Designing an antibody Fv against the recombination enhancement RecA-dependent nuclease

Target sequence: MRKDEKEHIEKVVSLGCIVCSGWGIQDSPAEAHHIGNGTMGKKASNFEVIPLCPAHHRLGGYGVAVHAGRKAFESAYGTERELLEIVLEKINE

Starting Fv, numbered sequentially along each chain: VH: QVQLVQSGAEVKKPGSSVKVSCKASGYTSKYLIISWVRQAPGQGLEYLGIIVALHDITNYNEKFKGRVTITADKSTSTAYMELSSLRSEDTAVYYCAREYTGSTTPDSPMPVWGQGTMVTVSS VL: DVVMTQSPLSLPVTLGQPASISCRSSQSLLNSDGDTVLYWFQQRPGQSPRRLIYEVSNRDSGVPDRFSGSGSGTDFTLKISRVEAEDVGVYYCMQSVQSPYTFGQGTKLEIK

The two are predicted to dock like this:
């Protein structure tokens, strides 16, 4: 992983969980989640990451964690692309 | 750094309930994410479930769904695991483990464990 | 549930000799972020489990460099290059690719 990719991921994670922030819960600890890519065979970019707490990333079950079902997650919280746009705006403030 | 201190050992009768506490301390104690694991005597480790206290989000091992309840009190940085309708096979040491310390990545899963709470179910 | 299968379940070793523990999963442990979420825990007699290795091969702070992890996909190995008396205990692999987390049966390491 390149140095600029590491620095980007660190900035993203430092925001805390983007879903929790949208629900008014600040400073929720986060993990980096690589957003999905609709193009077959394309590798996820280390610049296309969103910060999710363990609950919204992997632990919270169907309809809560993106790993438990992306479509259900997006129905509840917004698309991965929409969330990425919010993240990129925040780290450029 | 982060420490987890559990309540003391318990002896229970079949059909009763037990509630084990797990108090977190240290820098990240206000962001309480606690999983629960048990170990029957001479046996391996078995995951019970987790709570993300910030939103009261829980996820249980389906084997225990209906009998296990995990809760948290954010103001005291304490998680609780309650197991109901106890049977002799529930005799085990019950551990809490912190899922995230907030100090560095990767600090998940389970970098920090409590000392364990022995629960004995006997008639 | 993801089934985690360890071998051997009992591992008597002479002090100073290497030890190797295998862990096999019933499905790939590669998650959608490209991480392989396989972990190793050590439980010394009478103690709580302690995490040794995270994400296949990364040693936790304070873990001696004689411990190493390797593997990919469904097949993983924990190695101890030279077993010391303090290494006695039970070793568990664990997956976090999906809920519930599941552990291997454990490998009891003993000094002969």
């Amino acid at each position: 992983m390149r140095k600029d990719e590491k620095e980007h991921i660190e900035k993203v994670v430092s925001l805390g969980c983007i879903v929790c922030s949208g629900w008014g819960i600040q400073d929720s600890p986060a993990e980096a989640h690589h957003i999905g890519n609709g193009t077959m065979g394309k590798k996820a970019s280390n610049f296309e990451v969103i910060p999710l707490c363990p609950a919204h990333h992997r632990l919270g079950g169907y309809g809560v964690a993106v790993h438990a079902g992306r479509k259900a997650f997006e129905s509840a919280y917004g698309t991965e692309r929409e969330l990425l746009e919010i993240v990129l705006e925040k780290i450029n403030e | 750094q982060v420490q987890l201190v559990q309540s003391g050992a318990e002896v229970k009768k079949p059909g009763s309930s037990v509630k084990v506490s797990c108090k977190a301390s240290g820098y990240t104690s206000k962001y309480l994410i606690i999983s629960w694991v048990r170990q029957a005597p001479g046996q391996g480790l078995e995951y019970l479930g987790i709570i993300v206290a910030l939103h009261d989000i829980t996820n249980y091992n389906e084997k225990f769904k209906g009998r296990v309840t995990i809760t948290a009190d954010k103001s005291t940085s304490t998680a609780y695991m309650e197991l109901s309708s106890l049977r002799s096979e529930d005799t085990a040491v019950y551990y809490c483990a912190r899922e995230y310390t907030g100090s560095t990545t990767p600090d998940s899963p389970m970098p920090v464990w409590g000392q364990g709470t022995m629960v004995t179910v006997s008639s | 549930d993801v089934v985690m299968t360890q071998s051997p379940l009992s591992l008597p070793v002479t002090l100073g000799q290497p030890a190797s523990i295998s862990c096999r999963s019933s499905q790939s442990l590669l998650n959608s972020d490209g991480d392989t979420v396989l972990y190793w825990f050590q439980q010394r007699p009478g103690q709580s489990p302690r995490r040794l290795i995270y994400e296949v091969s990364n040693r936790d702070s304070g873990v001696p460099d004689r411990f190493s992890g390797s593997g990919s996909g469904t097949d993983f190995t924990l190695k101890i290059s030279r077993v010391e008396a303090e290494d006695v205990g039970v070793y568990y692999c664990m997956q976090s690719v999906q809920s519930p987390y599941t552990f291997g049966q454990g490998t009891k390491l003993e000094i002969k």

All structures and effects on binding here were computed from a model's assessment of the interface, and none was measured.

Step 1. The starting design received heavy V52W, L54Q and I57Q and light D33Q. Heavy V52 had rested on target A55, L54 on target I25 and S28, and I57 on target A55 and V64. Light D33 had hydrogen-bonded to target H33, H57, H67 and the H34 backbone. The variant was a poorer predicted binder, so the starting design remained the current lead. No reliable pose emerged, perhaps because hydrophobic packing and the histidine bonds were disturbed together.

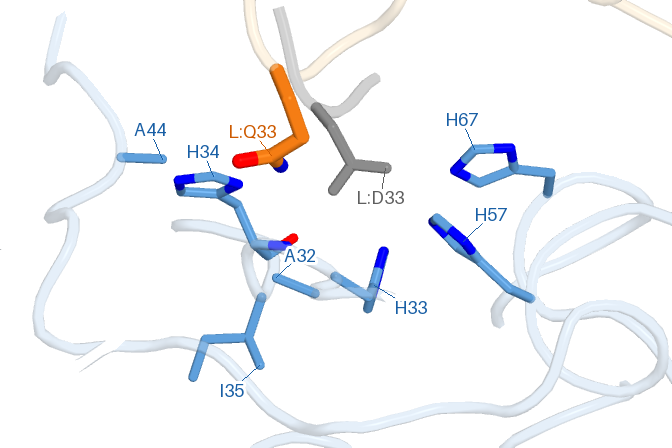
Light D33Q near target H33, H34, H57 and H67, with the old side chain gray, the new one orange and target residues blue. These views use one predicted model apiece and draw its polar contacts as dashes; some don't hold up in repeat predictions, and the text doesn't count them.

Step 2. The swaps were heavy Y31D, Y100E and T101I. Of the old residues, only Y31 had a steady contact, with target P29. Predicted affinity was higher, and this became the current lead. Heavy I101 settled against target P29 and P54, heavy E100 grazed target E31 and R58, and heavy D31 made no lasting contact. A nonpolar side chain against proline rings plausibly helped, although that swap was not tested alone.

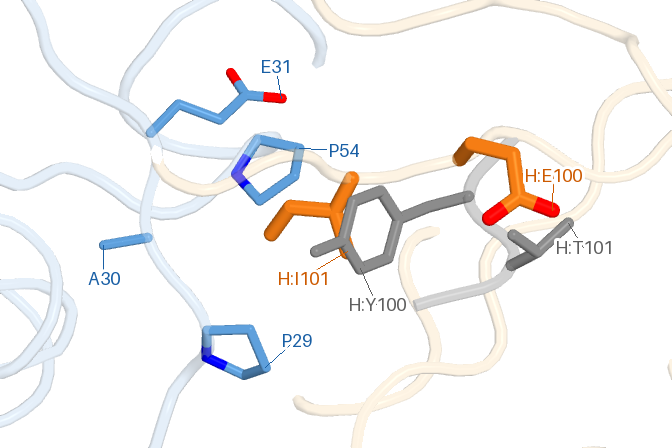
Heavy T101I and Y100E with target P29, A30, E31 and P54.

Step 3. Heavy H55W, I57V, T104H and D107W came next. H55 had lain against target C20, I25 and C53 and hydrogen-bonded to target S28. I57 had touched target A55, T104 had touched target I9 and E10, and D107 had formed a salt bridge with target R58 near the like-charged target E31. By the model, the variant was far less likely to bind and was dropped. It could not be placed with confidence; tryptophan may have been too bulky for the site of heavy H55.

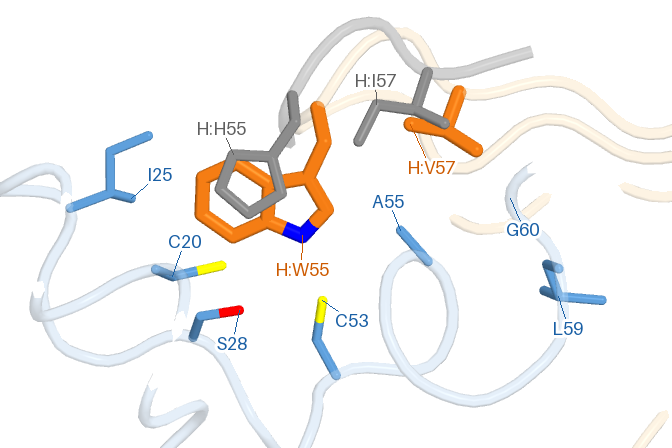
Heavy H55W and I57V with target C20, I25, S28, C53 and A55.

Step 4. Heavy E99Y, S103R and T104S were combined with light N31D. The old residues had, respectively, paired with the charge of target R58, touched target V13, touched target I9 and E10, and leaned on target H67. The set was predicted to be about neutral and was not kept. Heavy Y99 hydrogen-bonded to target E31 and met target P54 and L59, heavy R103 bonded to the target V13 backbone, and heavy S104 had no steady partner. Light D31 and D33 formed salt bridges with target R58, possibly offsetting the one lost.

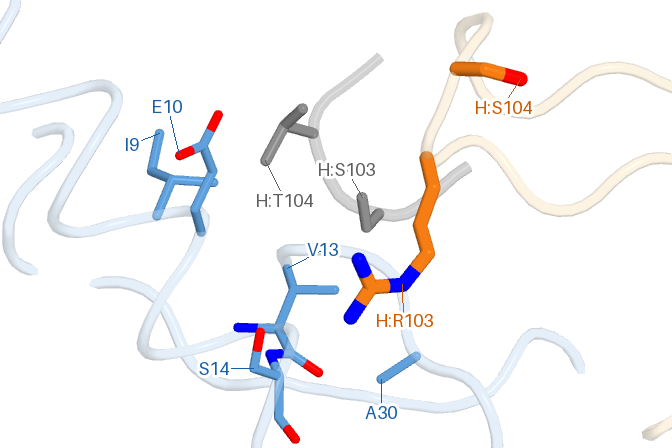
Heavy S103R and T104S with target I9, E10 and V13.

Step 5. Heavy S103T and M110L replaced a serine that touched target V13 and a methionine without steady target contact. The pair was predicted to be beneficial and was carried forward. Neither new residue engaged the target consistently, though light D33 gained packing against target H33. These contacts did not clearly explain the improvement.

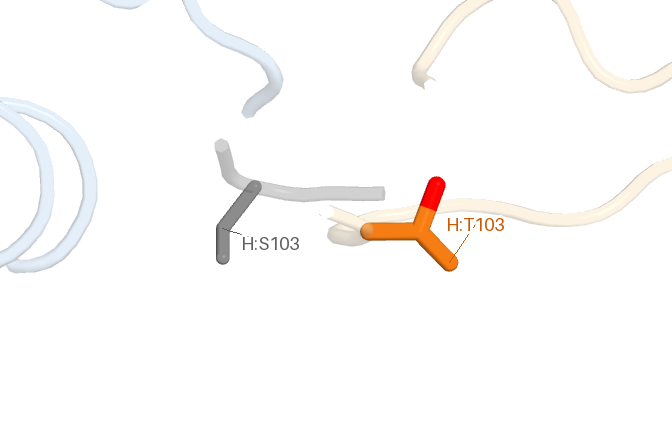
Heavy S103T, with no target residue near enough to be drawn.

Step 6. This step joined heavy N59L, E99W and D107Q with light D33Y. Heavy N59 had bonded to the target L59 backbone, heavy E99 had paired with target R58, and light D33 had held the target's histidine cluster; heavy D107 by now had no stable contact. Predicted affinity was much lower, and the current lead stood. The pose was uncertain, but large side chains probably could not replace the polar interactions removed.

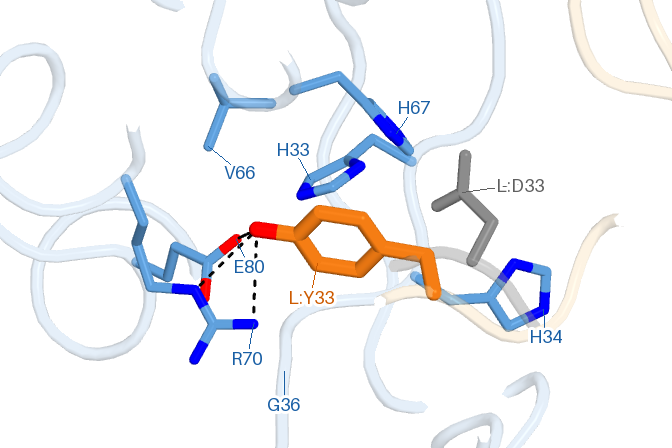
Light D33Y with target H33, H34 and H67.

Step 7. Heavy E100D and P106R accompanied light S32D and D33N. Heavy E100 had bonded through its backbone to target R58, while P106 had no steady partner. Light S32 had hydrogen-bonded to target H67, and D33 to the histidine cluster. The swaps were expected to hurt and were discarded. Heavy D100 kept the backbone bond, and light D32 bonded to target H33 and H67. Light N33, however, bonded only to target H34 and the A32 backbone, and light N31 lost target H67. A neutral amide may suit this cluster less well than a carboxylate, whose oxygens both accept hydrogen bonds.

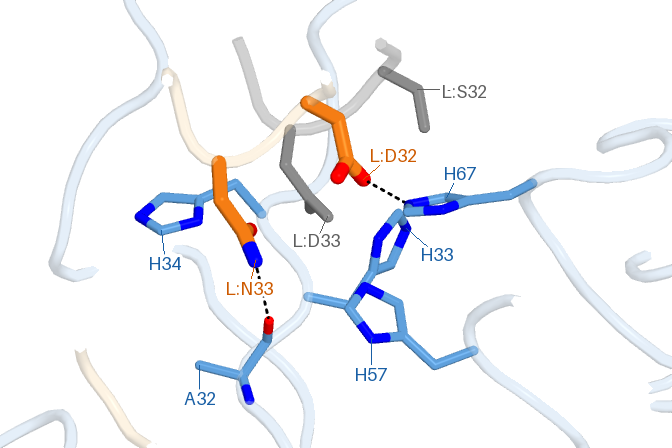
Light D33N and S32D with target A32, H33, H34, H57 and H67.

Step 8. Heavy H55L and N59M were tried with light N31Y and G34T. Heavy H55 had contacted target C20, S28 and C53, and heavy N59 the target L59 backbone. Light N31 had rested on target H67, whereas G34 had no regular contact. This was a far poorer predicted binder and was set aside. Without a dependable pose the cause stayed open, though neither leucine nor methionine could be expected to preserve the old side-chain hydrogen bonds.

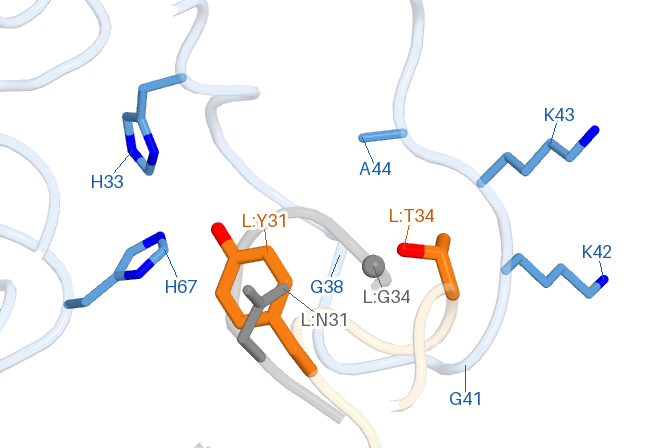
Light N31Y and G34T with target H33, G38 and H67.

Step 9. Heavy N59S and P106K changed the asparagine bonded to the target L59 backbone and a proline with no lasting contact. By the model, the variant was less likely to bind, leaving the current lead in place. Heavy S59 touched target G60 instead, and heavy K106 found no steady partner. Serine may have been too short for the backbone bond, or losing proline may have loosened the loop.

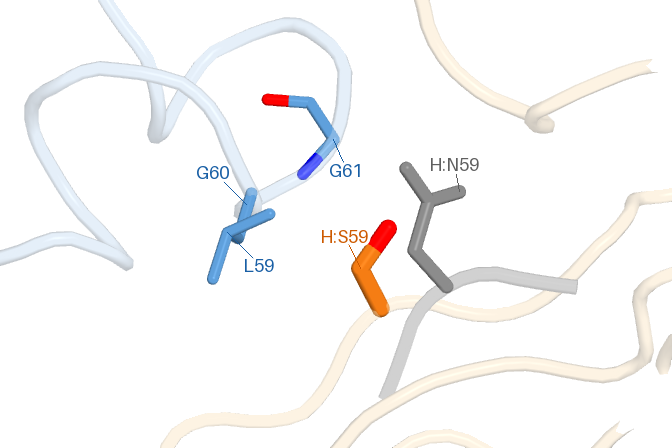
Heavy N59S with target L59, G60 and G61.

Step 10. Heavy I57H and D107Q were paired with light D33L and G34Q. Heavy I57 had brushed target A55, G60 and V64, and light D33 had bonded to the histidines; the other two had no steady contacts. The set was predicted to be strongly deleterious and was rejected. No trustworthy pose was found. Leucine resembles aspartate in shape, but its side chain cannot hydrogen-bond, making it a likely contributor.

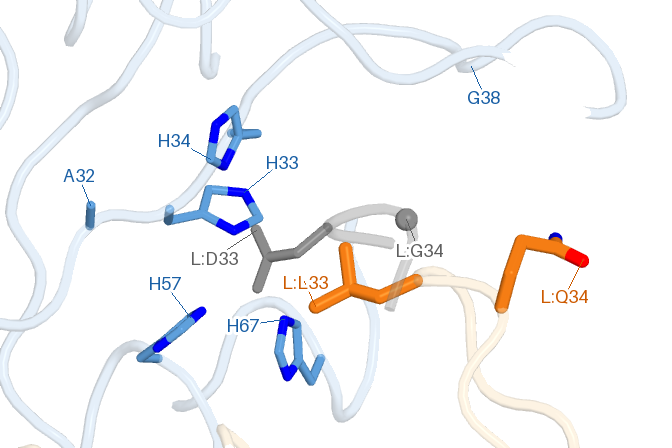
Light D33L and G34Q with target H33, H34, G38, H57 and H67.

Step 11. Heavy P106N and light D33L replaced the unengaged proline and the aspartate at the histidine cluster. Predicted affinity was far lower, and neither swap was kept. The model could not settle on a pose. Placing a nonpolar group among the histidines was the likelier cause, although the proline swap could not be excluded.

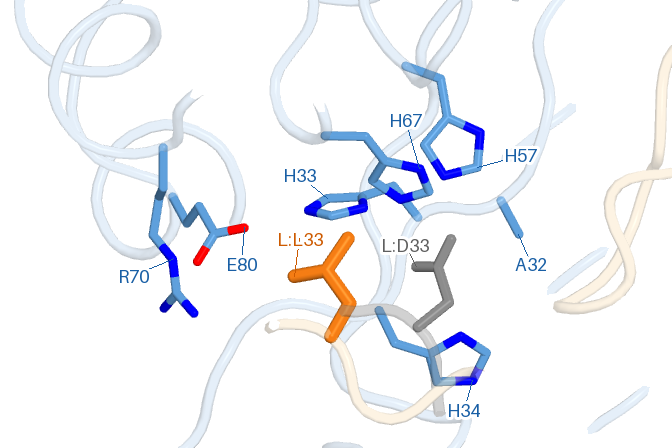
Light D33L with target A32, H33, H34, H57 and H67.

Step 12. Heavy G102D and D107N were made alongside light D33F. Heavy G102 had just reached target E31, D107 had no consistent contact, and light D33 had anchored the histidines. These swaps were expected to hurt greatly and were dropped. The pose was unresolved, but phenylalanine offered none of the old hydrogen bonds, and heavy D102 might have repelled target E31.

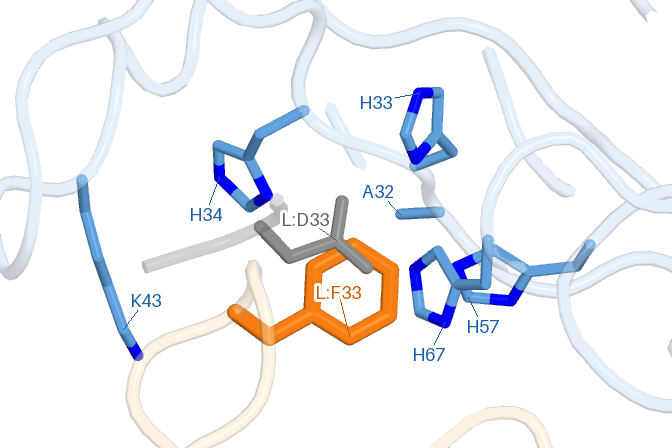
Light D33F with target H33, H34, H57 and H67.

Step 13. Heavy D107T was combined with light L30G, S32T and G34P. Among these, only light S32 had a steady contact, its hydrogen bond to target H67. The result was a poorer predicted binder, so the current lead stayed. Heavy T107 touched target E31, and both it and light Y101 bonded to target R58. However, light T32 and N31 lost target H67, and light D33 lost target H33. Introducing glycine and proline may have reshaped this light-chain loop and weakened its hold on target H67.

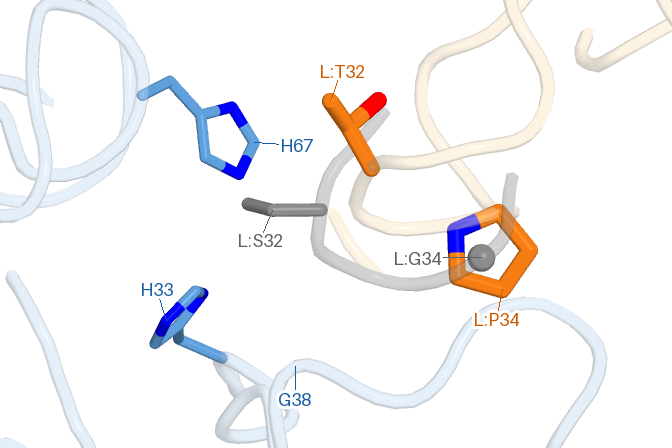
Light S32T and G34P with target H33, G38 and H67.

Step 14. Heavy G102T, D107S and S108G came with light N31D. Heavy G102 had grazed target E31 and light N31 had lain on target H67, while the others lacked steady contacts. The variant was a better predicted binder and became the current lead. Heavy T102 packed against target E31 and made a backbone hydrogen bond to it. Heavy G108 skimmed target R58, S107 stayed unengaged, and light D31 kept target H67. Elsewhere, heavy I57 and E99 gained packing on target V64 and R58, respectively, and light D33 traded its target H33 contacts for a further bond to target H34. The threonine may have helped seat the loop, but no swap was isolated.

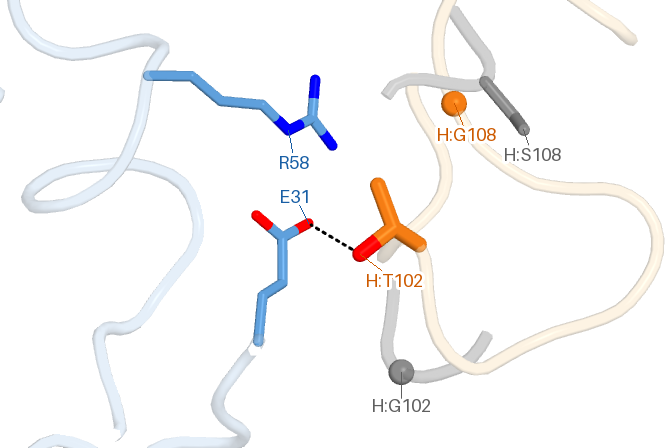
Heavy G102T and S108G with target E31 and R58.

Step 15. Heavy I50W and G108Q were tried with light Y101F. Heavy I50 had pressed against target L59, heavy G108 had lightly touched target R58, and light Y101 had brushed both. By the model, the variant was much less likely to bind and was not retained. Heavy W50 and light F101 still met target L59, with W50 bonding to its backbone. Heavy Q108 had no steady contact, while heavy S107 and light D33 gained hydrogen bonds. Yet heavy N59 lost its bond to target L59, and heavy K30 and I57 lost target P29 and V64, respectively. The added bulk may have displaced these contacts.

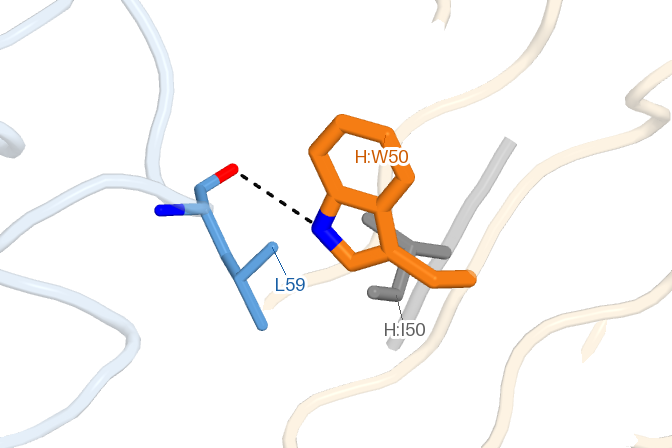
Heavy I50W with target L59.

The best design came from step 14 and carried heavy Y31D, Y100E, T101I, G102T, S103T, D107S, S108G and M110L with light N31D. It was a far better predicted binder than the start, with an interface modelled at moderate confidence.

Final design: VH: QVQLVQSGAEVKKPGSSVKVSCKASGYTSKDLIISWVRQAPGQGLEYLGIIVALHDITNYNEKFKGRVTITADKSTSTAYMELSSLRSEDTAVYYCAREEITTTTPSGPLPVWGQGTMVTVSS VL: DVVMTQSPLSLPVTLGQPASISCRSSQSLLDSDGDTVLYWFQQRPGQSPRRLIYEVSNRDSGVPDRFSGSGSGTDFTLKISRVEAEDVGVYYCMQSVQSPYTFGQGTKLEIK

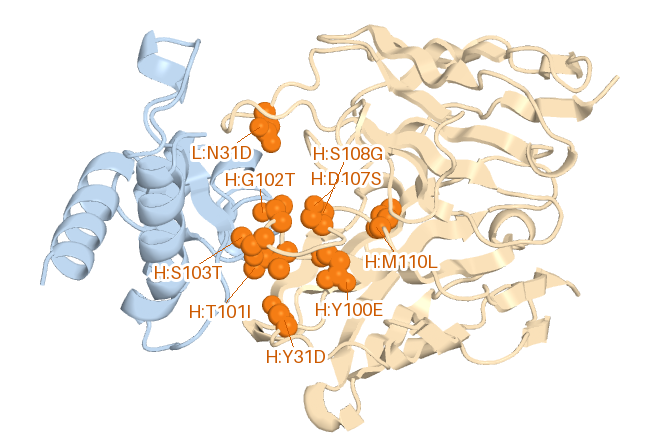
The final complex, with the target pale blue, the binder pale orange and side chains that differ from the start as orange spheres.

The predictions favored aspartate at light 33, hydrogen-bonded to target H34, H57 and H67, with small polar residues at light 31 and 32 also holding target H67. On the heavy chain they favored aliphatic side chains at 33, 50, 52 and 57 over target P54, A55, L59 and V64, and isoleucine at 101 against target P29 and P54. Polar contacts completed the site: heavy H55 to target S28, heavy N59 to the target L59 backbone, heavy T102 to target E31, and an acid, here heavy E99, to target R58.

The predictions disfavored every variant that replaced light D33 or heavy H55, N59 or P106, as well as those with tryptophan at heavy 50, 52 or 55. Because these swaps always came with others, each warning was an inference, the best supported being to keep the aspartate at the target's histidines.